# Antibody Fv variants against a cullin neddylation domain-containing protein

The target is a cullin neddylation domain-containing protein from Tylenchina, possibly a single domain of it.

Target sequence: MDLLKLQTAIKSDGENKKEQQEIEQSLEEDRKVVIQAAIVRVMKMRKKLQHNTLITEVVEQVTIRFQPRINLIKKCIDLLMEKEYIKRDEEEKNAYELFLRFSLLLGDVLLGQ

Starting Fv, with the heavy and light chains each numbered sequentially: VH: EVKLVESEGGLVQPGSSMKFSCTASGFTFELSQIAWVRQVPGKGLEWVANIGILPNDIDYLDSLKSRFIISRDNAKNILYLQMSSLKSEDTATYYCARRSIRQGFPYWGQGTTLTVSS VL: DIVMTQSQKFMSTSVGDRVSVTCKASQNIGNYLAWYQQKPGQSPKALIYSASTRFSGVPDRFTGSGSGTDFTLTINNVQSEDLAYFCQQYYTSKSTFGGGTKLEIK

In silico complex, binder last:
Amino acid sequence: MDLLKLQTAIKSDGENKKEQQEIEQSLEEDRKVVIQAAIVRVMKMRKKLQHNTLITEVVEQVTIRFQPRINLIKKCIDLLMEKEYIKRDEEEKNAYELFLRFSLLLGDVLLGQ
Amino acid sequence: EVKLVESEGGLVQPGSSMKFSCTASGFTFELSQIAWVRQVPGKGLEWVANIGILPNDIDYLDSLKSRFIISRDNAKNILYLQMSSLKSEDTATYYCARRSIRQGFPYWGQGTTLTVSS
Amino acid sequence: DIVMTQSQKFMSTSVGDRVSVTCKASQNIGNYLAWYQQKPGQSPKALIYSASTRFSGVPDRFTGSGSGTDFTLTINNVQSEDLAYFCQQYYTSKSTFGGGTKLEIK
């Protein structure tokens, strides 16, 4: 009886932890979408921007919705570079540029409400 | 509610040093840019320094760069301004202000007065 | 440095009037311009950002306009207090302010 109760408690605790991890993963994916949209919008307006300034402006825009982790913003910058939406400036190592071929209106519409 | 409260001002002699602090509450301090802005009696506003959210993200008014040091303690929510080799032209009311890249200076402290006089 | 010029240091006006405070930037700053109000003995209060957007709680009798180098703060229905108005560029991290415009109410 006591061992059965202990095993039941362990299983229940394990199921709670799994559900909480799934919720946290879904929230992180939603936050990545918001952060990536903010990065694109900032870069479209600025065209060229220093690393620290890009992160700071993204924090300002996103904080209205949630308190972002800076490492998640850096990860989203890396993802957007892999997708070739932005690139490092060849002359200024700490700056980013928007690829000119991505003249999208989506960034303007996402906050235009 | 956003609050910024500067430490007590003072009267000092030329060549002295002084350190102001600014205690912040009502916002996420470590994710916020903060600045010092001063106002000389009978004159306008003059930006002094910014400190950002990343290491070494600091800017100074060029004429003050050699004498003034801005710093922050994110654990205590305190901004600092260390001022050295003070001159009579440093006499002013000093404000701490939350800086926003998109909104300028949306929030200001009450101000604290430094008087540098022989 | 980007120089911000408010050519009108003082303006005489009356309660209920409409006044325009001008601000000129020494270079194109886009819409990175803010307006502040300061009452005697008080800290500045933010009125307008992005040249024309009011901060929350700012009455609609304050209207910002302009872009690039020429900016205007329009004040409708002027109130009975002596007030100063400052423009600020924040196009660069090294912000600069206009010299201020003080309303003298008669």

All structures and effects on binding described here are computed predictions, not measurements.

## Heavy D57→L

Heavy D57→L gives a large predicted loss against the parent, meaning the best design so far, here the starting Fv. The aspartate in CDR-H2 only grazes target N52 and T56, and with leucine the complex cannot be modelled reliably. Such light contact does not explain so large an effect. The swap is dropped.

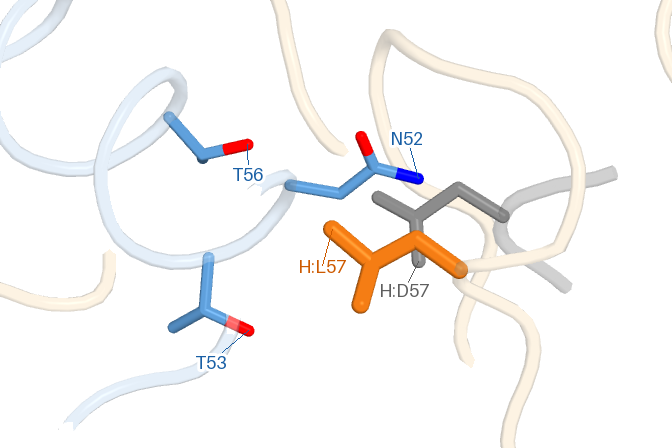
Heavy D57→L near target N52, T53 and T56, with the old side chain in gray, the new one in orange and target residues in blue. Each close-up shows one of several predicted models, with close polar atoms joined by dashes; some don't hold up in repeat predictions, and the text doesn't count them.

## Heavy L31→F

With heavy L31→F, predicted binding is sharply reduced. The parent's CDR-H1 leucine rests against target I70, a pairing of two aliphatic side chains. The variant has no dependable binding geometry, perhaps because a rigid ring is too bulky for this spot. Leucine stays.

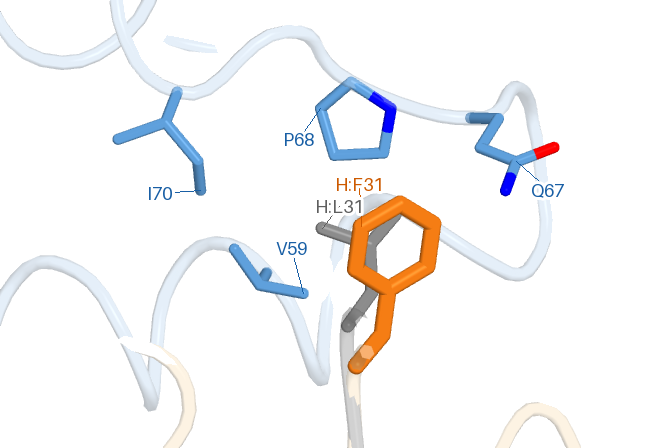
Heavy L31→F with target V59, Q67, P68 and I70.

## Heavy L54→Y

Heavy L54→Y is expected to hurt badly. The CDR-H2 leucine lies against target N52, I55 and I70, a largely nonpolar helical patch, whereas the tyrosine variant cannot be placed with confidence. The ring's size or its polar hydroxyl could be responsible, and the parent is kept.

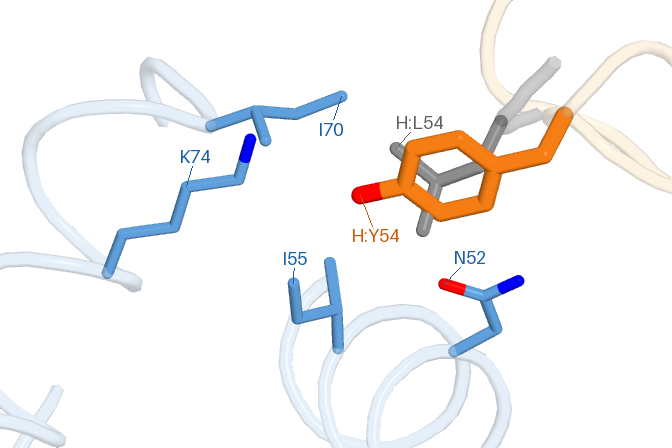
Heavy L54→Y with target N52, I55, I70 and K74.

## Heavy L54→D

The swap heavy L54→D produces a large predicted loss and is discarded. No reliable complex emerges to replace the leucine's fit against target N52, I55 and I70. Aspartate probably suits this patch poorly, since it would give up water around its charge to sit beside isoleucines.

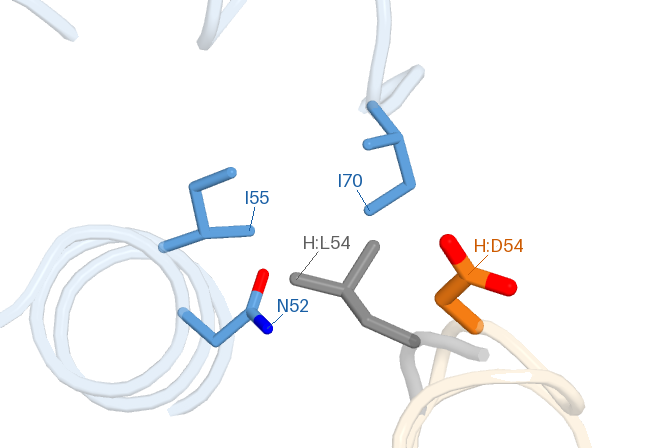
Heavy L54→D with target N52, I55 and I70.

## Heavy L31→G, I101→T and R102→D

Together, heavy L31→G, I101→T and R102→D greatly reduce predicted binding. In the parent, heavy L31 touches target I70, heavy I101 in CDR-H3 lies along target T56 and E57, and the backbones of heavy I101 and R102 hydrogen-bond to target E60. The variant's placement is uncertain. Lost nonpolar surface and a new negative charge near the target's glutamates are both plausible causes. None of the swaps is kept.

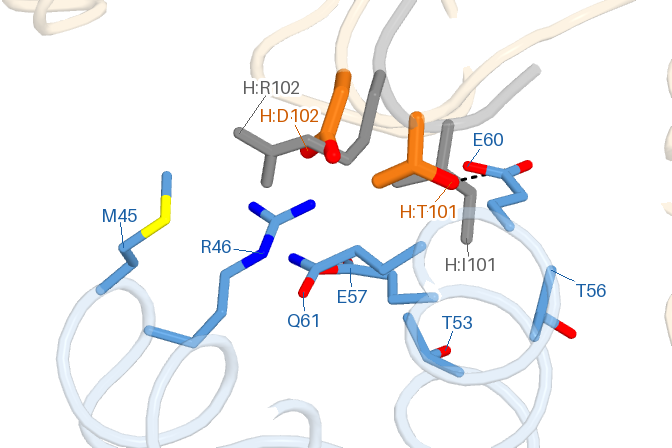
Heavy I101→T and R102→D with target residues including T56, E57, E60 and Q61.

## Heavy Q33→N, D57→S and I101→H

For heavy Q33→N, D57→S and I101→H, the result is a large predicted loss, and the parent stands. Heavy Q33 in CDR-H1 originally leans on target T56 and hydrogen-bonds to target E60, which the shorter asparagine might not reach. Heavy I101 also engages both residues, while heavy D57 is peripheral. Without a trustworthy model of the variant, the causes cannot be separated.

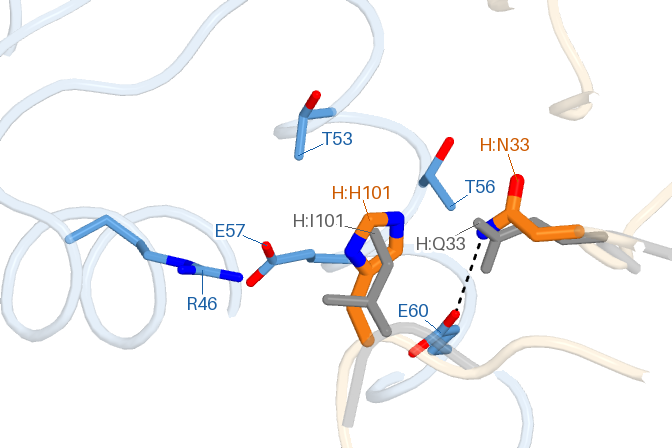
Heavy I101→H and Q33→N with target R46, T53, T56, E57 and E60.

## Heavy R102→Y

Predicted binding is improved by heavy R102→Y. Despite its positive charge, the arginine holds target E60 only through a backbone hydrogen bond. Tyrosine instead lies against target E60 and Q61 and hydrogen-bonds to target E57 and Q61. The gain probably comes from a side chain that engages the helix directly, since a flat ring can cover the methylene groups of these polar residues. This variant becomes the parent.

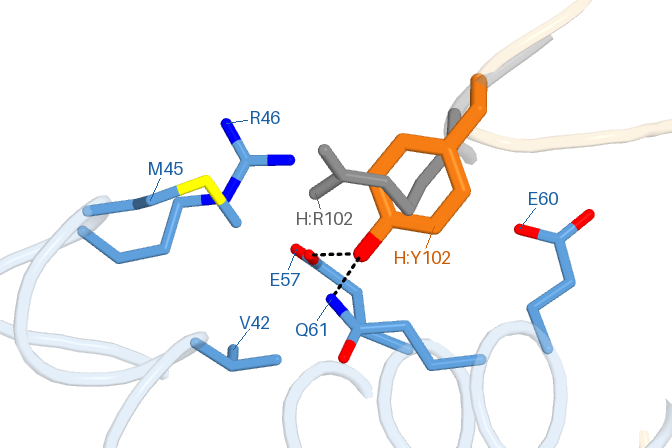
Heavy R102→Y with target residues including M45, E57, E60 and Q61.

## Heavy L54→F, heavy P55→L and light Y32→K

Combining heavy L54→F, heavy P55→L and light Y32→K gives a predicted loss. Heavy F54 keeps target N52 and I55 but misses I70, and heavy I53 comes away from target V59 and I70. Neither side chain at heavy 55 touches the target consistently. In CDR-L1, lysine gives up the tyrosine's hydrogen bond to target R46 and may be repelled by that arginine. Either region could account for the result, and the parent is retained.

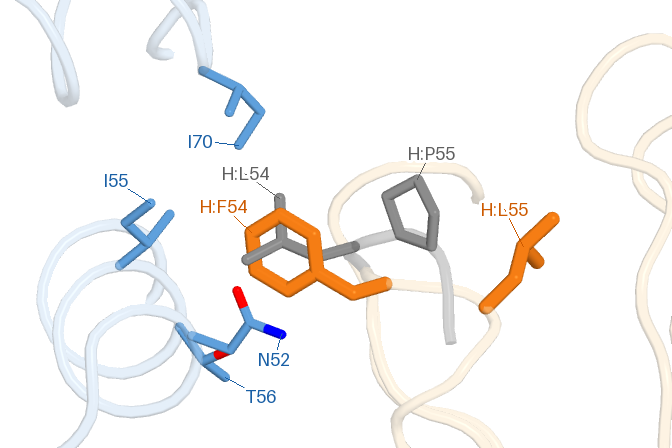
Heavy L54→F and P55→L with target N52, I55, T56 and I70.

## Heavy I53→L, L54→F and I101→N

Heavy I53→L, L54→F and I101→N are jointly expected to help. Heavy L53 keeps target T56 and V59 but releases I70, while heavy F54 this time covers target N52, I55 and I70. Asparagine at heavy 101 trades the isoleucine's close fit against target T56 and E60 for a hydrogen bond to target E57, and retains the backbone bond to E60. An amide is a natural partner for a carboxylate, although no swap can be credited alone. All three enter the new parent.

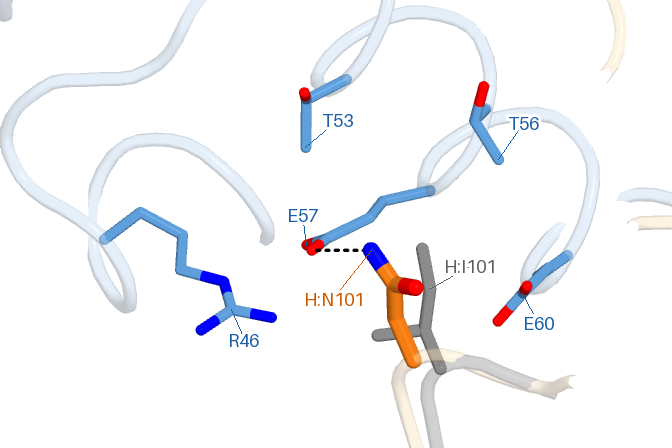
Heavy I101→N with target R46, T53, T56, E57 and E60.

## Heavy E30→D, heavy N101→F and light Y32→V

The variant with heavy E30→D, heavy N101→F and light Y32→V shows a large predicted loss and is set aside. Heavy 30 makes no lasting contact in either form. Heavy F101 spreads across target T53, T56, E57 and E60 but cannot supply the side-chain hydrogen bond to E57. Light V32 loses target R46 altogether, and heavy F54 slips off target I70. The broader coverage at heavy 101 apparently does not make up for these changes.

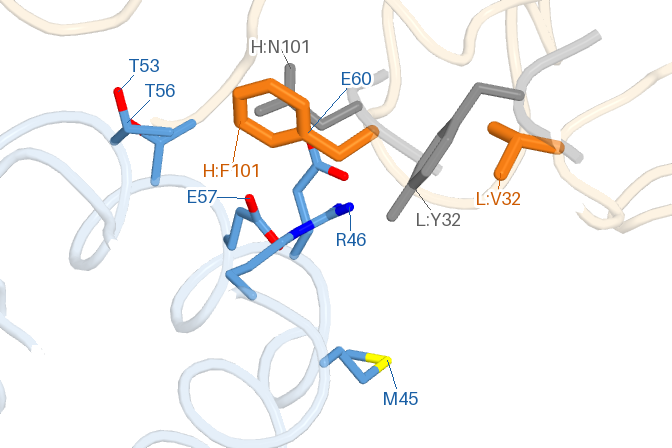
Heavy N101→F and light Y32→V with target residues including R46, T53, T56, E57 and E60.

## Heavy T28→N

Heavy T28→N leaves predicted binding essentially unchanged. The CDR-H1 threonine both rests on and hydrogen-bonds to Q67 in a target loop, and asparagine preserves only the bond. Either small polar side chain therefore seems adequate here. The parent keeps threonine.

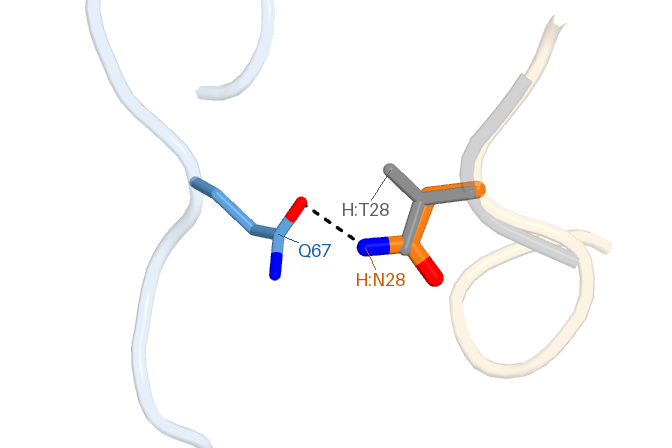
Heavy T28→N with target Q67.

## Heavy S100→N and Y102→F

A predicted gain follows from heavy S100→N with Y102→F. Heavy 100 exchanges its hydrogen bond to target E60 for close contact with that residue. In the current parent, the ring at heavy 102 covers target M45, E57, E60 and Q61. Phenylalanine keeps this footprint without the hydrogen bonds to E57 and Q61, while heavy L31 loses a contact with target Q67.

The contacts do not readily explain the gain, but they suggest that the ring matters more than its hydroxyl. A hydrogen bond may add little when it merely replaces one with water. Both swaps are carried forward.

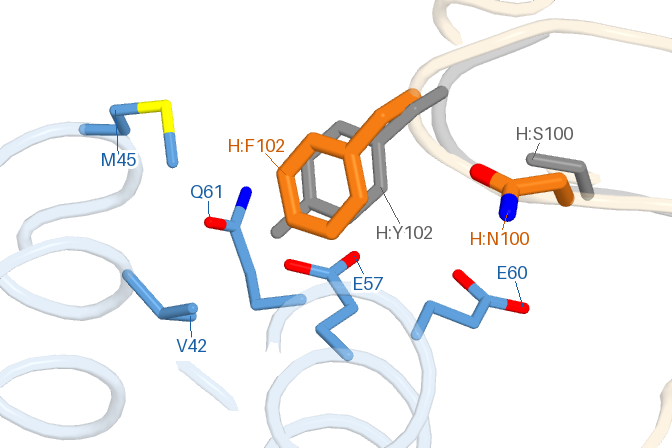
Heavy Y102→F and S100→N with target V42, M45, E57, E60 and Q61.

## Heavy Q33→W

On its own, heavy Q33→W strongly reduces predicted binding. Tryptophan touches and hydrogen-bonds to target T56, but the glutamine's bond to target E60 disappears. Heavy L53 also leaves target V59, although heavy L31 regains target Q67. The bulky indole probably disturbs the surrounding fit as well as removing a partner for E60, so glutamine remains.

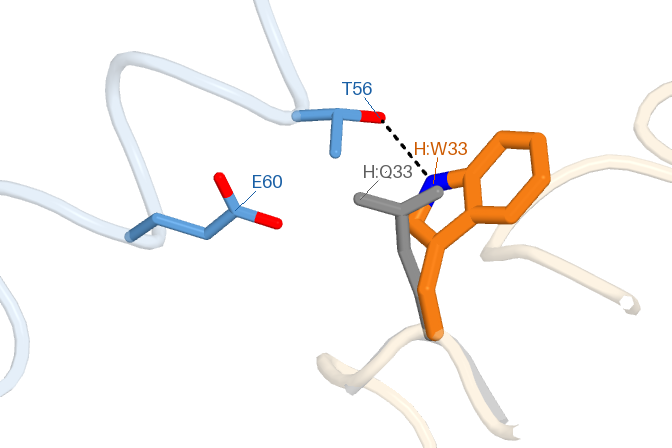
Heavy Q33→W with target T56 and E60.

## Heavy F54→L, N100→S and F102→R

Heavy F54→L, N100→S and F102→R, all returns to starting residues, bring a large predicted loss. Heavy L54 touches the same target residues as phenylalanine, and heavy S100 recovers its hydrogen bond to target E60. Heavy R102 offers only a backbone bond to E60 in place of the ring's coverage of target M45, E57, E60 and Q61.

Heavy L31, L53 and D57 pick up target Q67, I70 and N52, respectively, without compensating. Removal of the ring at heavy 102 is a likely contributor, given the earlier single swap there. The parent is unchanged.

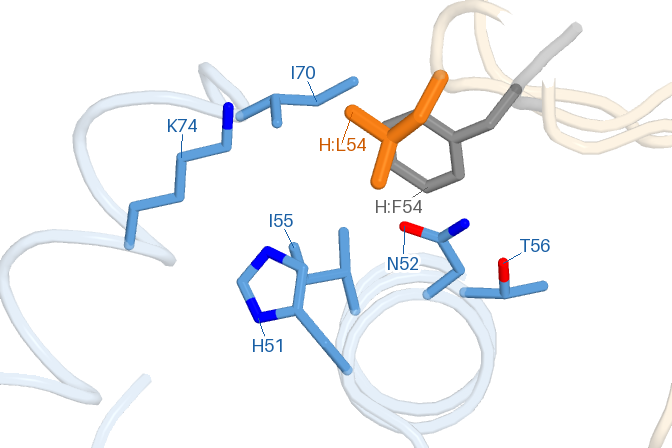
Heavy F54→L with target residues including N52, I55, T56 and I70.

## Heavy L53→R, heavy R99→K and light Y32→F

Heavy L53→R, heavy R99→K and light Y32→F are expected to hurt severely, and none is adopted. In the parent, heavy L53 sits against target T56 and V59, heavy R99 only brushes target E60, and light Y32 lies against and hydrogen-bonds to target R46. The variant yields no credible arrangement. A charge beside target V59 or the missing hydroxyl at light 32 could each contribute.

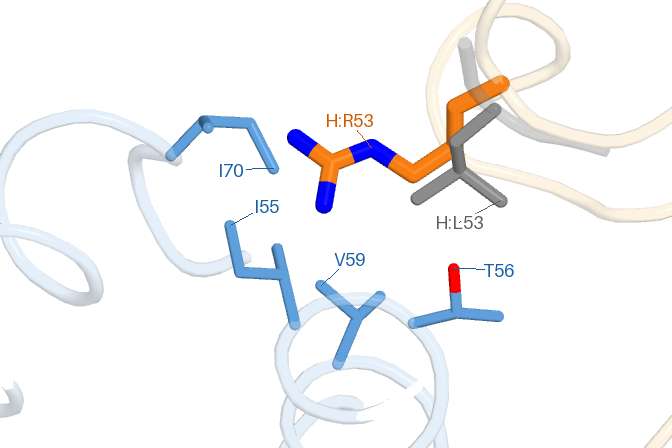
Heavy L53→R, with the variant overlaid on the earlier design's pose, near target I55, T56, V59 and I70.

## Heavy F54→Y and F102→M

Predicted binding falls steeply with heavy F54→Y and F102→M. Heavy Y54 keeps target N52 and I55 but loses I70. Heavy M102 touches only target M45, leaving E57, E60 and Q61, and heavy L31 gains target Q67. The hydroxyl at heavy 54 may fit poorly, and a flexible methionine seems an incomplete substitute for a flat ring. Both phenylalanines stay.

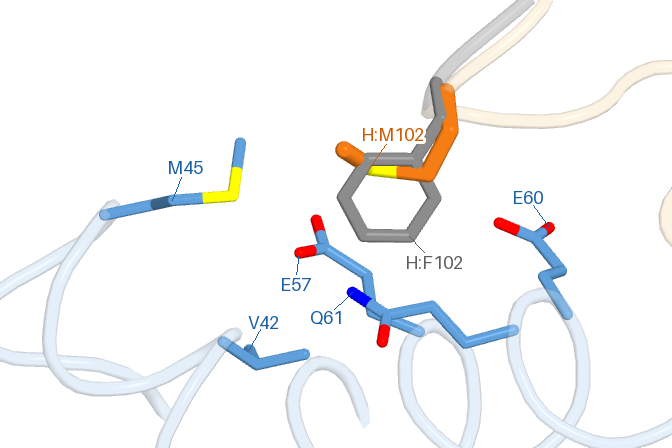
Heavy F102→M with target V42, M45, E57, E60 and Q61.

## Heavy T28→I, N100→Q and F102→S

The combination of heavy T28→I, N100→Q and F102→S gives a predicted loss. Heavy I28 still touches target Q67 but has no hydroxyl to bond with it, and heavy Q100 meets target E60 much as asparagine does. Heavy S102 hydrogen-bonds to E60 through both side chain and backbone but abandons target M45, E57 and Q61. These bonds, and a new contact between heavy L31 and target P68, appear insufficient to offset what is lost. The parent is kept.

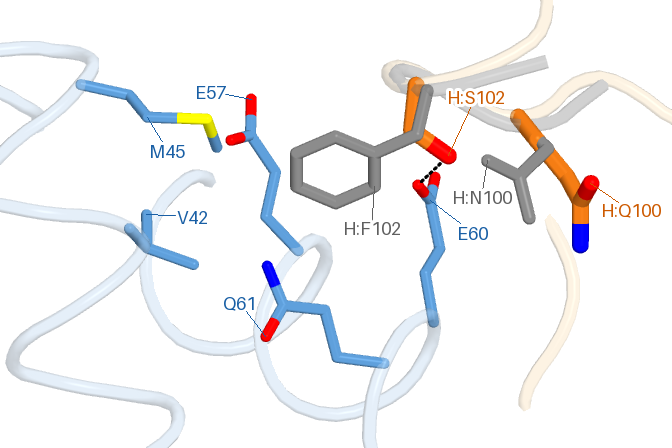
Heavy F102→S and N100→Q with target V42, M45, E57, E60 and Q61.

## Heavy F54→Q and N100→R

With heavy F54→Q and N100→R, predicted binding is reduced. Heavy Q54 hydrogen-bonds to target N52 and K74 instead of covering N52, I55 and I70. Heavy R100 lies against target E60 with no evident salt bridge. Heavy L31, L53 and D57 gain target Q67, I70 and N52, respectively, but the nonpolar cover at heavy 54 is plausibly worth more. Neither swap is retained.

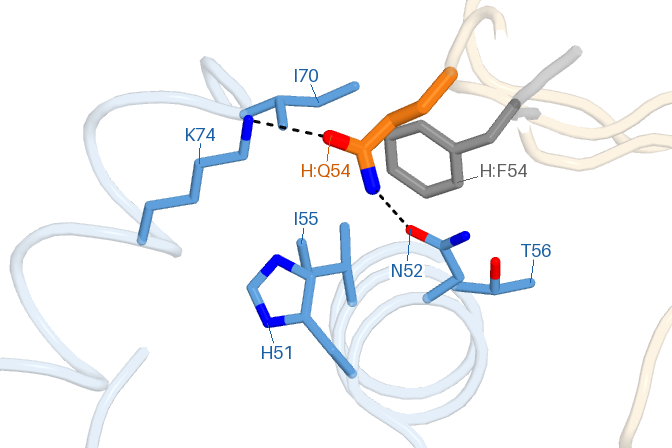
Heavy F54→Q with target residues including N52, I55, I70 and K74.

## The final design and what the target favors

The best design carries heavy I53→L, L54→F, S100→N, I101→N and R102→F, with the light chain unaltered. Its interface is modelled with confidence, and its predicted binding is far better than that of the starting Fv.

Final Fv: VH: EVKLVESEGGLVQPGSSMKFSCTASGFTFELSQIAWVRQVPGKGLEWVANIGLFPNDIDYLDSLKSRFIISRDNAKNILYLQMSSLKSEDTATYYCARRNNFQGFPYWGQGTTLTVSS VL: DIVMTQSQKFMSTSVGDRVSVTCKASQNIGNYLAWYQQKPGQSPKALIYSASTRFSGVPDRFTGSGSGTDFTLTINNVQSEDLAYFCQQYYTSKSTFGGGTKLEIK

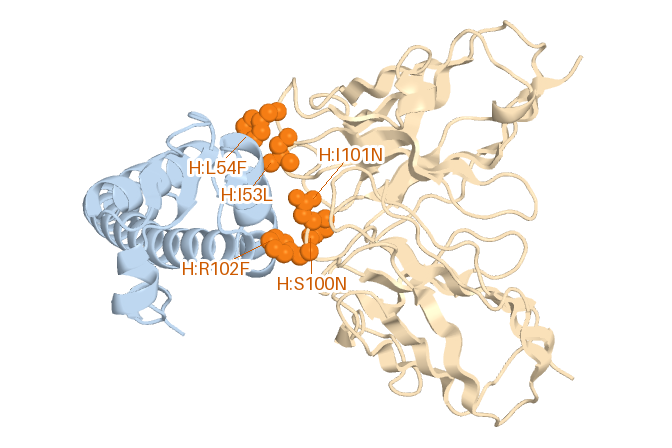
The whole final complex, with the target in pale blue, the binder in pale orange and the side chains that differ from the start as orange spheres.

Around target E57 and E60, the predictions favor an aromatic ring with neutral polar neighbors. Heavy 102 does best as phenylalanine or tyrosine, spanning target M45, E57, E60 and Q61. Heavy N101 bonds to target E57 and, through its backbone, to E60, while heavy Q33 bonds to E60 and heavy N100 rests against it. The support for both asparagines comes only from combined swaps.

Over target I55, V59 and I70, the predictions favor nonpolar side chains: leucine at heavy 31, leucine or isoleucine at heavy 53, and phenylalanine or leucine at heavy 54. Elsewhere, threonine or asparagine at heavy 28 serves target Q67. Light Y32 pairs with target R46, and every variant replacing it shows a predicted loss, though always alongside other swaps.

The predictions argue against large rings at heavy 31 or 33, polar groups at heavy 54, leucine at heavy 57 and removal of the ring at heavy 102. They also caution against trading a well-fitted nonpolar surface for extra hydrogen bonds.